# Reading a nanobody interface on HxsD, one variant at a time

The target is the His-Xaa-Ser system protein HxsD from Pedobacter lusitanus, and the binder is a nanobody. Poses and outcomes here are all computed, not measured: each effect comes from comparing how a structure prediction model scores the interfaces. Whether any of these designs binds in reality is unknown.

Target sequence: MNLEYNVKLIYSNLCNAMIRNVNNNFYSISFDILQNEDIQVKIILYSYNEDEKNLVEDLMAEFSALEEKNNVLAAILTTDFKELKLRYKIYESTNS

Starting design: EVQLVESGGGLVQAGGSLRLSCVASGISSLSGFMAWYRQPPGNERDWVATILRDRTSYADSVKGRFTVSRDNAKNTLYLQMNSLEPEDTATYYCWDFWEGIWGQGTLVTVSS

A model of the two together, with the target as the first chain:
Amino acid sequence: MNLEYNVKLIYSNLCNAMIRNVNNNFYSISFDILQNEDIQVKIILYSYNEDEKNLVEDLMAEFSALEEKNNVLAAILTTDFKELKLRYKIYESTNS
Amino acid sequence: EVQLVESGGGLVQAGGSLRLSCVASGISSLSGFMAWYRQPPGNERDWVATILRDRTSYADSVKGRFTVSRDNAKNTLYLQMNSLEPEDTATYYCWDFWEGIWGQGTLVTVSS
């Protein structure tokens, strides 16, 4: 099984987890696949607000449930736009 | 100010058990998304276990031996470690996803 197929499956599951769990305070969502095939997700928000706490937790909980055969190992939450996005970008805000 | 303080580490013989605690202060309730990491001597920090709402997940190297749990009344996250092996030797860190913070760590040494 090749890397491209795994990426497509993870992309689909993460997109499904985003339904109703993303608002306009989300700047970007990206992921990477680690050497042991665990998944790392990075979420960059414009700011830290309590409104987003439940959204990011719901997003990660739904994703984790869809990826039950693949461990969701790590999540990075930040508002530092200087941090690099992970290799596979799934969401990027059009706010400008 | 939010702080995480780990405790319960120590020296244990292979095959033994330890329970680590991570007490959160400066908040009224634990975050729904918390994890345990460990850093073996001279190595990078590795993911160990995650608790996300009602769901838990574990690194392959610890599945079946470690259990993460929480006690919201005490604002405490636990890591129960059974059947410890020398390769489990590391400083164990508690992590809070929302606050983006780490505790100071607690050292676990497993002797053969």

Numbering runs sequentially along each chain, so it won't match the usual antibody schemes.

In the starting pose, the binder sits on a target helix (Glu50 to Ala65) and the neighboring loop and strand (Asn71 to Leu77). The binder's CDR3 supplies Trp98, which lies across Leu45, Tyr48, Lys53, Val56 and Leu77 of the target, with Phe97 and Trp95 beside it near the target's Ala75. From CDR1, Phe33 covers Met60 and Ala75, while the backbone of Gly32 hydrogen-bonds to Glu57. In CDR2, Leu52 rests on Met60 and Ala61, Arg53 pairs with the acids Glu57 and Asp58, and Arg55 reaches Ala61, Ser64 and Ala65.

## 1. p.Ser31Val

The p.Ser31Val variant shows much poorer predicted binding, so the best design so far is still the start. Ser31, in CDR1, only grazes the target's Lys53 and Glu57. The model finds no trustworthy placement for the valine version, so there are no new contacts to compare. One possible reason is polarity: valine can't hydrogen-bond through its side chain beside those two charged residues.

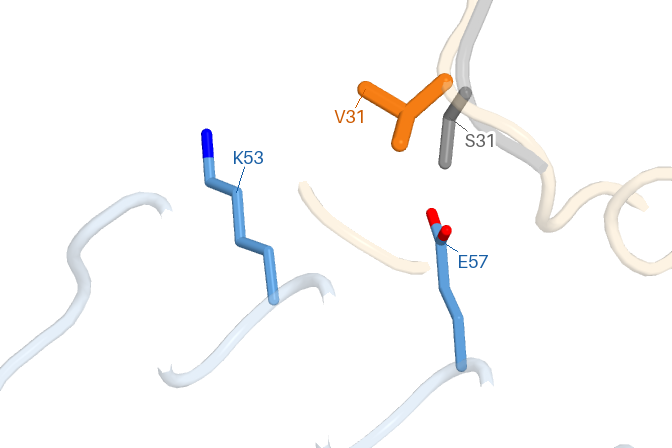
Close-up of p.Ser31Val near target residues Lys53 and Glu57, with the old side chain in gray, the new one in orange and the target in blue. Throughout, dashed lines are the polar contacts of just the one model drawn; the text goes by what most predictions agree on, which may be fewer bonds.

## 2. p.Ser57Thr

Checked p.Ser57Thr in silico; it looks like a severe binder downgrade, and the start stays in place. Ser57, in CDR2, has just a light touch on the target's Val72. Threonine keeps the hydroxyl and adds a methyl group, a small change for so large a predicted loss. The variant's pose is too uncertain to read, and the contacts don't explain the result.

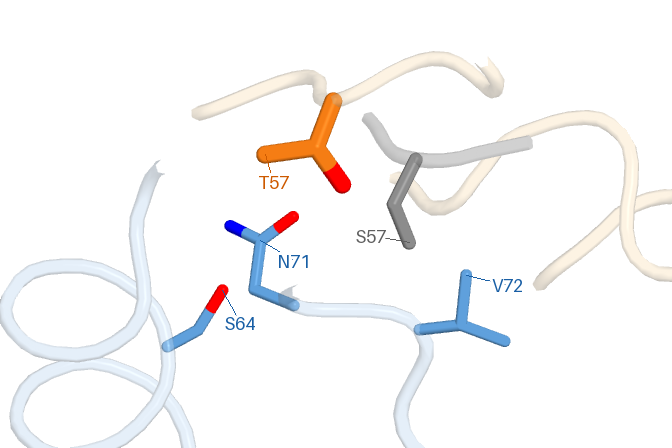
Close-up of p.Ser57Thr with target residues Ser64, Asn71 and Val72.

## 3. p.Trp98Tyr

p.Trp98Tyr likely makes the binder, relative to the best design so far, a far looser binder; the start is kept. Trp98 has the broadest contact in CDR3, spanning Leu45, Tyr48, Asn49, Glu52, Lys53, Val56 and Leu77 of the target. Tyrosine is still aromatic but smaller, so it probably covers less of that surface. The model offers no reliable pose to confirm this.

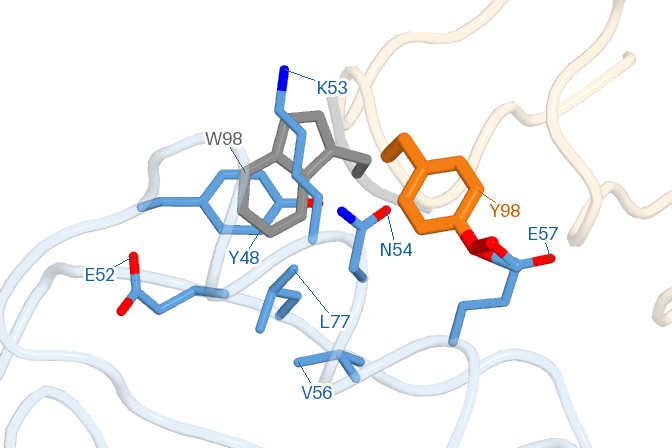
Close-up of p.Trp98Tyr with target residues including Tyr48, Lys53, Val56 and Leu77.

## 4. p.Phe33Val, p.Arg53Lys and p.Phe97Tyr

The complex formed by the target and the binder bearing p.Phe33Val, p.Arg53Lys and p.Phe97Tyr is likely much looser than with the best design so far, which remains the start. Phe33 sits on the target's Met60 and Ala75, Arg53 pairs with Glu57 and Asp58, and Phe97 fills in against Val56, Ala75 and Leu77. Lysine keeps Arg53's positive charge, so charge loss isn't an obvious culprit. With three mutations and no dependable pose, the blame can't be assigned.

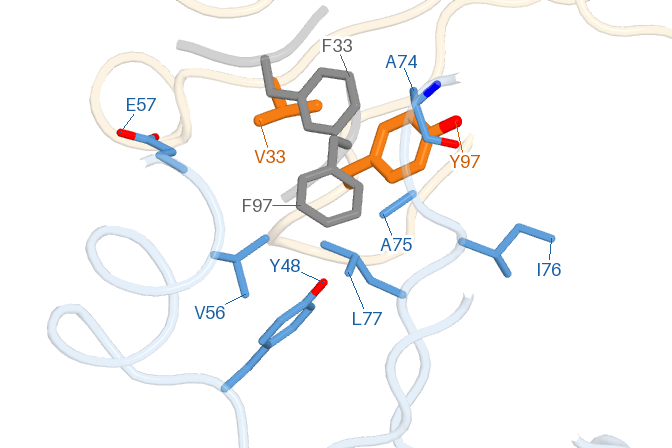
Close-up of p.Phe33Val and p.Phe97Tyr with target residues including Val56, Glu57, Ala75 and Leu77.

## 5. p.Phe33Tyr, p.Leu52Phe and p.Phe97Ser

If p.Phe33Tyr, p.Leu52Phe and p.Phe97Ser are introduced together, binding to the target is predicted to weaken greatly, and the start carries on. Phe33 and Leu52 share the target's Met60, while Phe97 lies on Val56, Ala75 and Leu77. Serine is the most drastic swap, small and polar where a large hydrophobic ring had been, but this variant can't separate its effect from the other two. Its modelled pose is again unreliable.

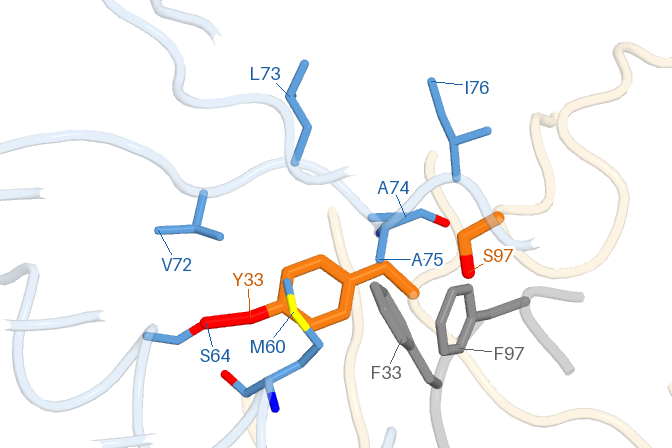
Close-up of p.Phe33Tyr and p.Phe97Ser with target residues including Met60, Leu73, Ala74 and Ala75.

## 6. p.Arg53Gly, p.Tyr58His and p.Phe97Ile

Tried p.Arg53Gly, p.Tyr58His and p.Phe97Ile; binding to the target drops sharply, per model, and the start is retained. Arg53 has its salt bridges to the target's Glu57 and Asp58, Phe97 has its hydrophobic contacts, and Tyr58 has no steady contact to lose. Glycine brings no side chain to position 53, which may contribute. Still, the three changes are confounded, and the model can't place the variant with any certainty.

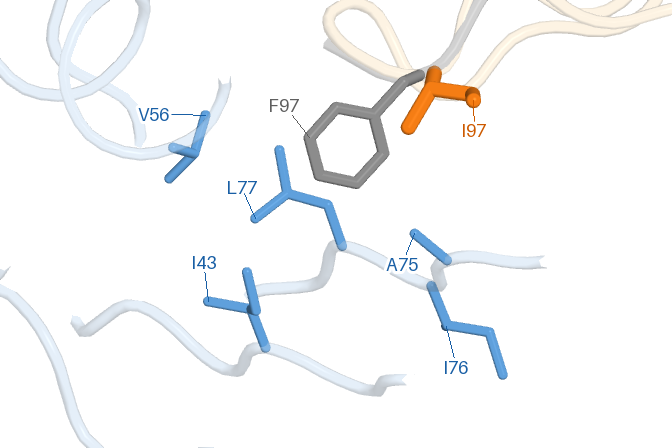
Close-up of p.Phe97Ile, laid onto the earlier design's pose, with target residues Ile43, Val56, Ala75, Ile76 and Leu77.

## 7. p.Phe97Ser

The p.Phe97Ser variant shows much poorer predicted binding on its own, and the start holds its place. This isolates one mutation from variant 5: serine at 97 is enough for a large predicted loss, whatever the other two do. Phe97 sits against the target's Val56, Ala75 and Leu77, and a small polar side chain is probably a weak partner for that hydrophobic patch. No solid pose is available for the serine version.

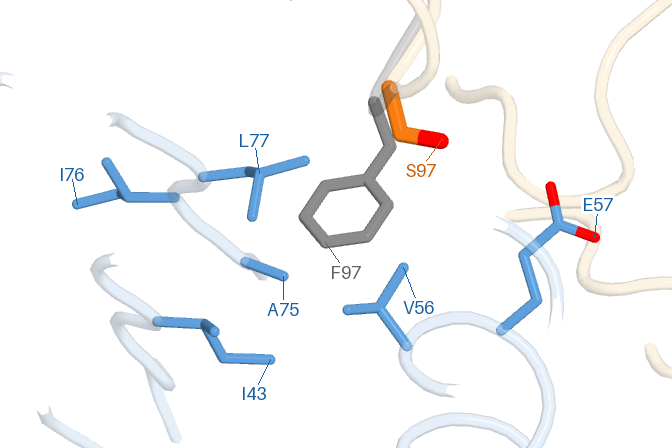
Close-up of p.Phe97Ser, laid onto the earlier design's pose, with target residues including Val56, Ala75 and Leu77.

## 8. p.Phe97Leu

Checked p.Phe97Leu in silico; it looks like a binder downgrade, a clear one though less severe than serine, and the start stays. Leucine is as hydrophobic as the target's Val56, Ala75 and Leu77 would seem to want, so polarity can't be the problem. The aromatic ring is gone, but with the new pose unresolved, the contacts don't say whether that matters.

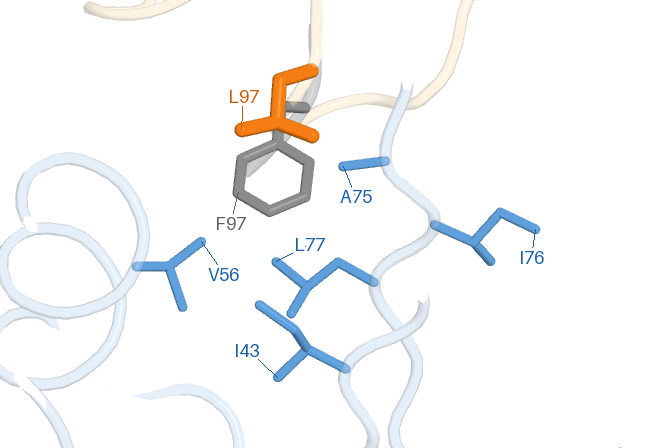
Close-up of p.Phe97Leu with target residues Ile43, Val56, Ala75, Ile76 and Leu77.

## 9. p.Gly100Gln

p.Gly100Gln likely makes the binder, relative to the best design so far, a much tighter binder, so it becomes the new best and Gln100 is carried forward. Gly100, late in CDR3, has no steady contact with the target. In the model, Gln100 lies against Ile76 and Leu77, and its side chain hydrogen-bonds to the backbone of Leu77. The likely gain is simple: glycine has no side chain to offer, and glutamine brings one that is both long and polar.

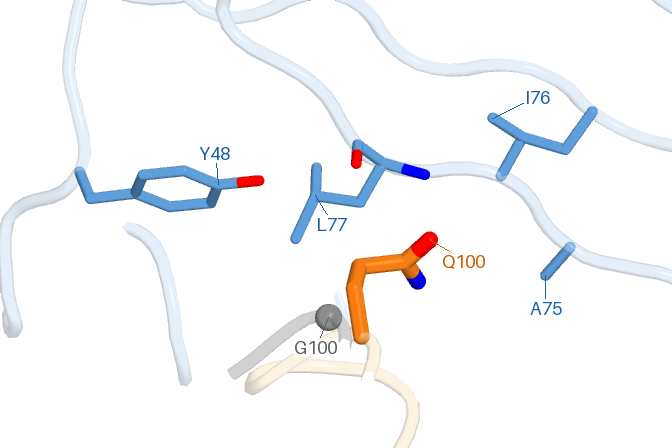
Close-up of p.Gly100Gln with target residues Tyr48, Ala75, Ile76 and Leu77.

## 10. p.Phe33Tyr, p.Leu52Ile and p.Trp95Leu

The complex formed by the target and the binder bearing p.Phe33Tyr, p.Leu52Ile and p.Trp95Leu is likely much looser than with the best design so far, so the Gln100 design stays. This time the new contacts are readable. Tyr33 keeps Met60 and Ala75 and adds a hydrogen bond to Ala75's backbone, and Ile52 keeps Met60 and Ala61. Leu95, however, loses Trp95's hold on Ala75. Losing that large aromatic may be what hurts, but no variant isolates it.

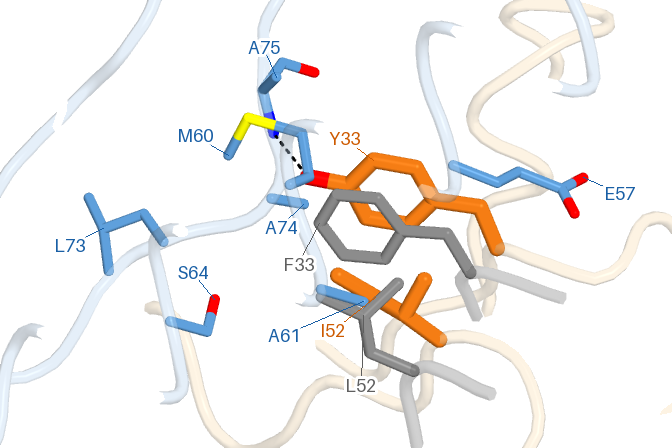
Close-up of p.Phe33Tyr and p.Leu52Ile with target residues including Glu57, Met60, Ala61 and Ala75.

## 11. p.Ser57Thr

If p.Ser57Thr is introduced into the Gln100 design, binding to the target is predicted to stay about the same, and Ser57 is kept. Ser57 now rests on the target's Asn70, which Thr57 only brushes. Tyr58 picks up a backbone hydrogen bond to Asn70, while Gln100 loses its bond to Leu77's backbone. The same mutation looked very costly in the start, so its predicted effect depends on the surrounding design.

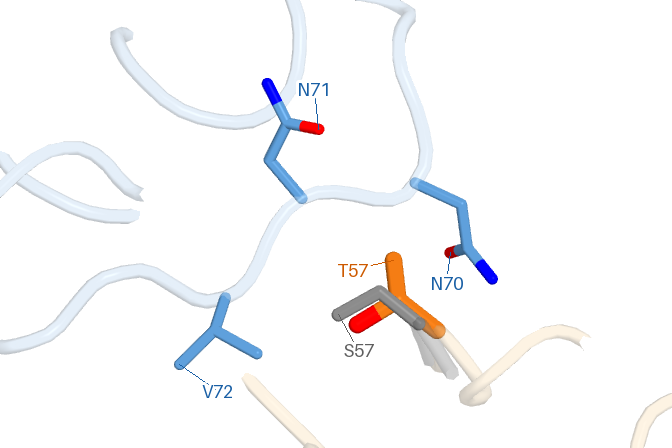
Close-up of p.Ser57Thr with target residues Asn70, Asn71 and Val72.

## 12. p.Ser31Asn, p.Phe33Tyr and p.Trp95Tyr

Tried p.Ser31Asn, p.Phe33Tyr and p.Trp95Tyr; binding to the target falls steeply, per model, and the Gln100 design remains. Ser31 lightly touches the target's Lys53 and Glu57, Phe33 covers Met60 and Ala75, and Trp95 also meets Ala75. Both aromatic positions stay aromatic, so losing a ring isn't the explanation. The model gives no firm pose, and the cause stays open.

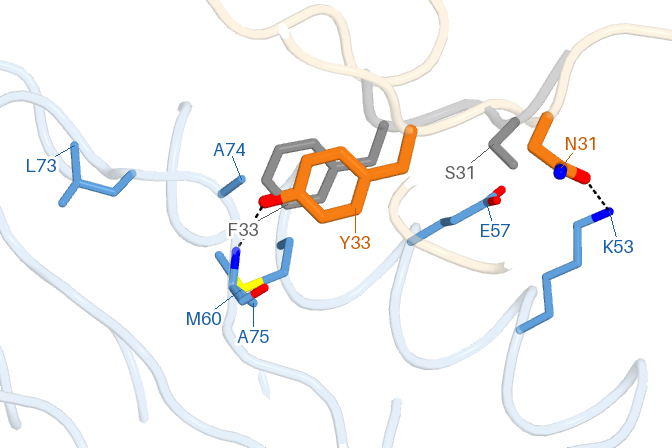
Close-up of p.Ser31Asn and p.Phe33Tyr with target residues including Lys53, Glu57, Met60 and Ala75.

## 13. p.Gly32Asp, p.Ser57Thr and p.Phe97Ser

The p.Gly32Asp, p.Ser57Thr and p.Phe97Ser variant shows much poorer predicted binding, leaving the Gln100 design as the best so far. Gly32's backbone hydrogen-bonds to the target's Glu57, and aspartate would bring a negative charge close to that acid. That could cause repulsion, but Ser97 was enough for a large loss in the start, so Asp32 can't be judged here. The pose is unreliable too.

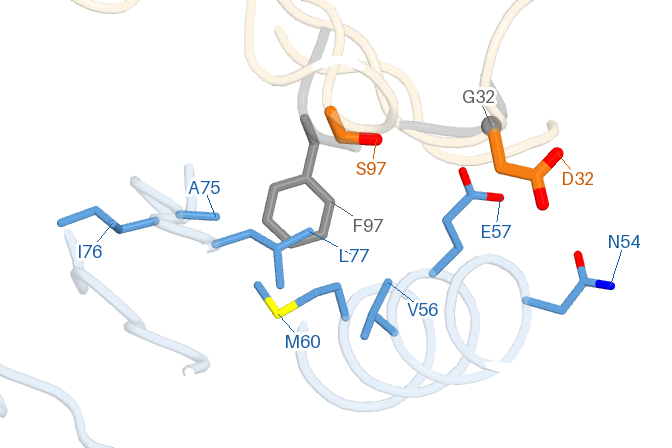
Close-up of p.Gly32Asp and p.Phe97Ser, laid onto the earlier design's pose, with target residues including Val56, Glu57, Met60 and Leu77.

## 14. p.Arg55Asp, p.Ser57Asn and p.Phe97Asp

Checked p.Arg55Asp, p.Ser57Asn and p.Phe97Asp in silico; together they look like a major binder downgrade, and the Gln100 design stays. Arg55 rests on the target's Ala65, Ser57 on Asn70, and Phe97 on Val56, Met60, Ala75 and Leu77. A charged aspartate probably suits that last, hydrophobic group poorly. The shares of the three mutations remain unknown, as does a trustworthy pose.

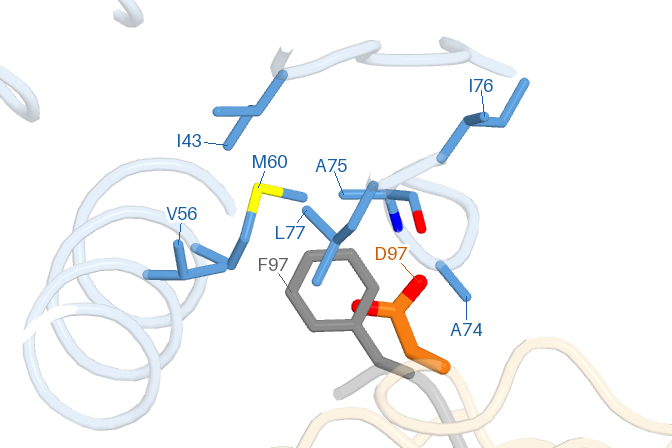
Close-up of p.Phe97Asp with target residues including Val56, Met60, Ala75 and Leu77.

## 15. p.Leu52Ile and p.Glu99Tyr

p.Leu52Ile and p.Glu99Tyr likely make the binder, relative to the best design so far, a tighter binder, so both join Gln100 in the new best. Ile52 keeps Leu52's contacts with the target's Met60 and Ala61. Glu99 had no steady contact, whereas Tyr99 hydrogen-bonds to Glu50 and lies on Lys53. Removing a negative charge near Glu50 may help, though the two mutations aren't separated. Gln100 loses its bond to Leu77's backbone in this model.

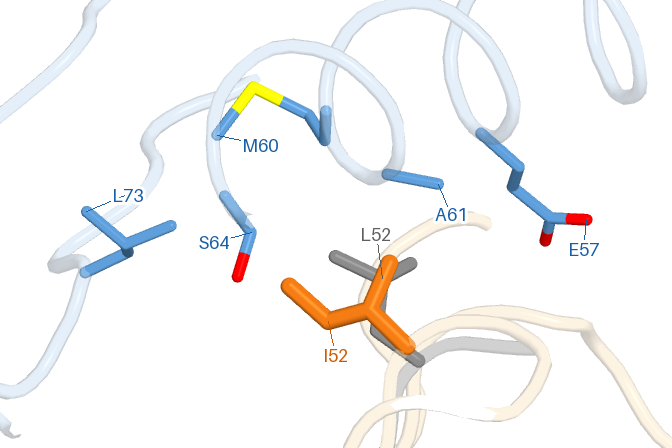
Close-up of p.Leu52Ile with target residues Glu57, Met60, Ala61, Ser64 and Leu73.

## 16. p.Arg53Leu, p.Arg55Thr and p.Phe97Val

The complex formed by the target and the binder bearing p.Arg53Leu, p.Arg55Thr and p.Phe97Val is likely tighter than with the best design so far, so all three are carried forward. Leu53 gives up Arg53's salt bridges to Glu57 and Asp58 but still covers Glu57 and Ala61. Thr55 meets Ala61, Ser64 and Ala65, where a compact side chain may fit well beside small residues. Val97 makes only light contact, while Phe33 gains Val56 and Ala74, and Thr50's side chain bonds to Ala74's backbone. Credit belongs to the set.

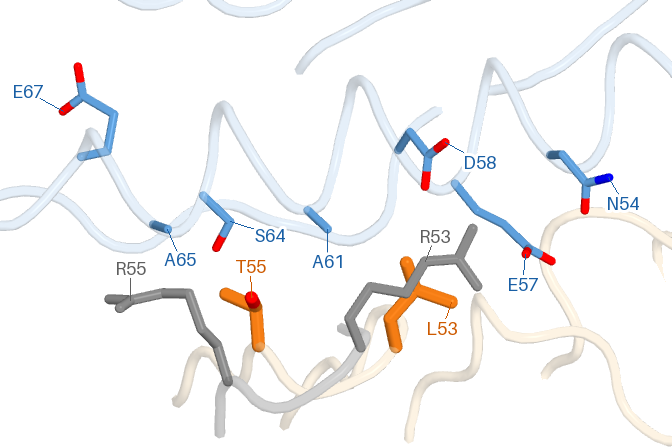
Close-up of p.Arg53Leu and p.Arg55Thr with target residues including Glu57, Asp58, Ala61, Ser64 and Ala65.

## 17. p.Leu53Ala, p.Trp98Glu and p.Gln100Arg

If p.Leu53Ala, p.Trp98Glu and p.Gln100Arg are introduced into the binder, binding to the target is predicted to weaken greatly, and the best design so far is unchanged. Leu53 covers the target's Glu57 and Ala61, Trp98 spans Leu45 through Leu77, and Gln100 again bonds to Leu77's backbone. Glutamate would put a charge in place of Trp98's broad hydrophobic surface, a plausible source of trouble. The model can't settle the pose, and the mutations aren't separated.

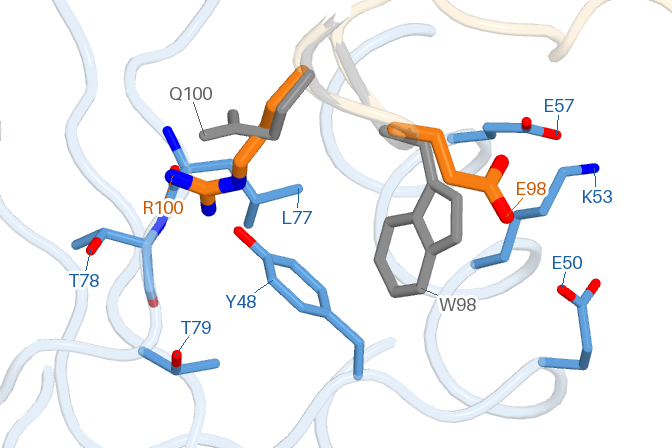
Close-up of p.Trp98Glu and p.Gln100Arg, laid onto the earlier design's pose, with target residues including Tyr48, Glu50, Lys53 and Leu77.

## 18. p.Gly32Glu and p.Ala35Val

Tried p.Gly32Glu and p.Ala35Val; binding to the target drops heavily, per model, and neither is kept. Gly32's backbone hydrogen-bonds to the target's Glu57, and Ala35 lightly touches Ala74. Glu32 would set one negative charge near another, so repulsion is a reasonable suspicion. Val35 could also contribute, and there is no dependable pose to decide between them.

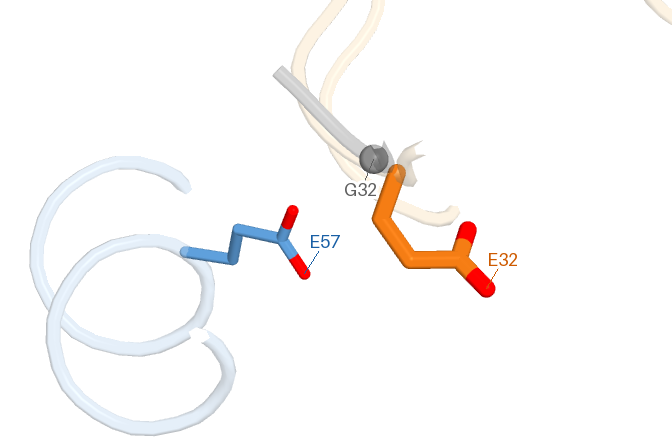
Close-up of p.Gly32Glu with target residue Glu57.

## 19. p.Tyr99His

The p.Tyr99His variant shows essentially unchanged predicted binding, and Tyr99 is kept. His99 loses both the hydrogen bond to the target's Glu50 and the contact with Lys53, yet the model expects almost no cost. Those contacts therefore seem to add little. Like tyrosine, histidine avoids the full negative charge that Glu99 once placed here.

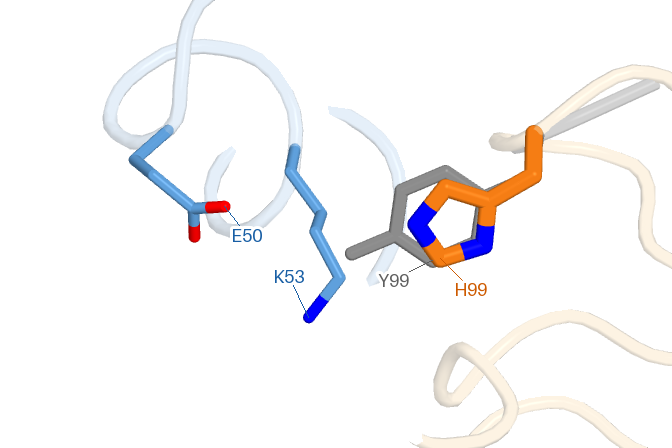
Close-up of p.Tyr99His with target residues Glu50 and Lys53.

## The overall best and what this target wants

The overall best is the design from variant 16. It differs from the start by p.Leu52Ile, p.Arg53Leu, p.Arg55Thr, p.Phe97Val, p.Glu99Tyr and p.Gly100Gln, and its predicted binding is far better.

Final design: EVQLVESGGGLVQAGGSLRLSCVASGISSLSGFMAWYRQPPGNERDWVATIILDTTSYADSVKGRFTVSRDNAKNTLYLQMNSLEPEDTATYYCWDVWYQIWGQGTLVTVSS

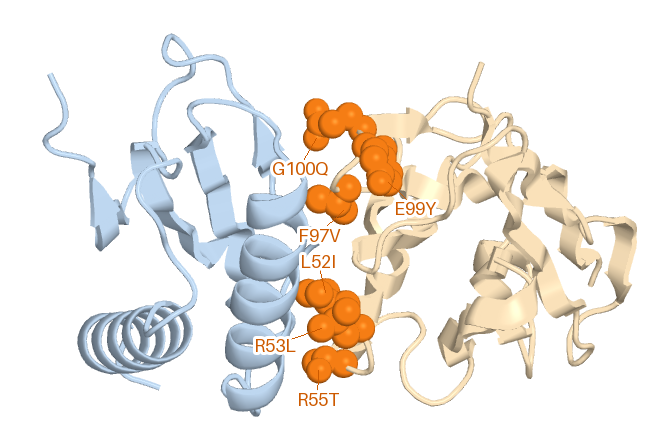
The whole final complex, with the target in pale blue, the binder in pale orange and the side chains that differ from the start as orange spheres.

The predictions favor a broad aromatic at 98, across the target's Leu45, Tyr48, Val56 and Leu77: tyrosine alone looks too small, and glutamate fails in company. At 100, a long polar side chain near Leu77 is the clearest single gain, although its hydrogen bond comes and goes between models.

Against Met60, Ala61 and Ala75, hydrophobic side chains at 33 and 52 suit the site. Leu53 and Thr55 work as part of a set on the helix around Ala61. Position 97 depends on context: serine and leucine each fail alone in the start, yet valine is accepted later alongside other changes. At 99, tyrosine and histidine look equivalent.

As for what to avoid, the predictions advise against polar or charged side chains at 97, and against valine at 31. More tentatively, they disfavor acids at 32, near Glu57, and replacing Trp95, since those mutations were only tried in company.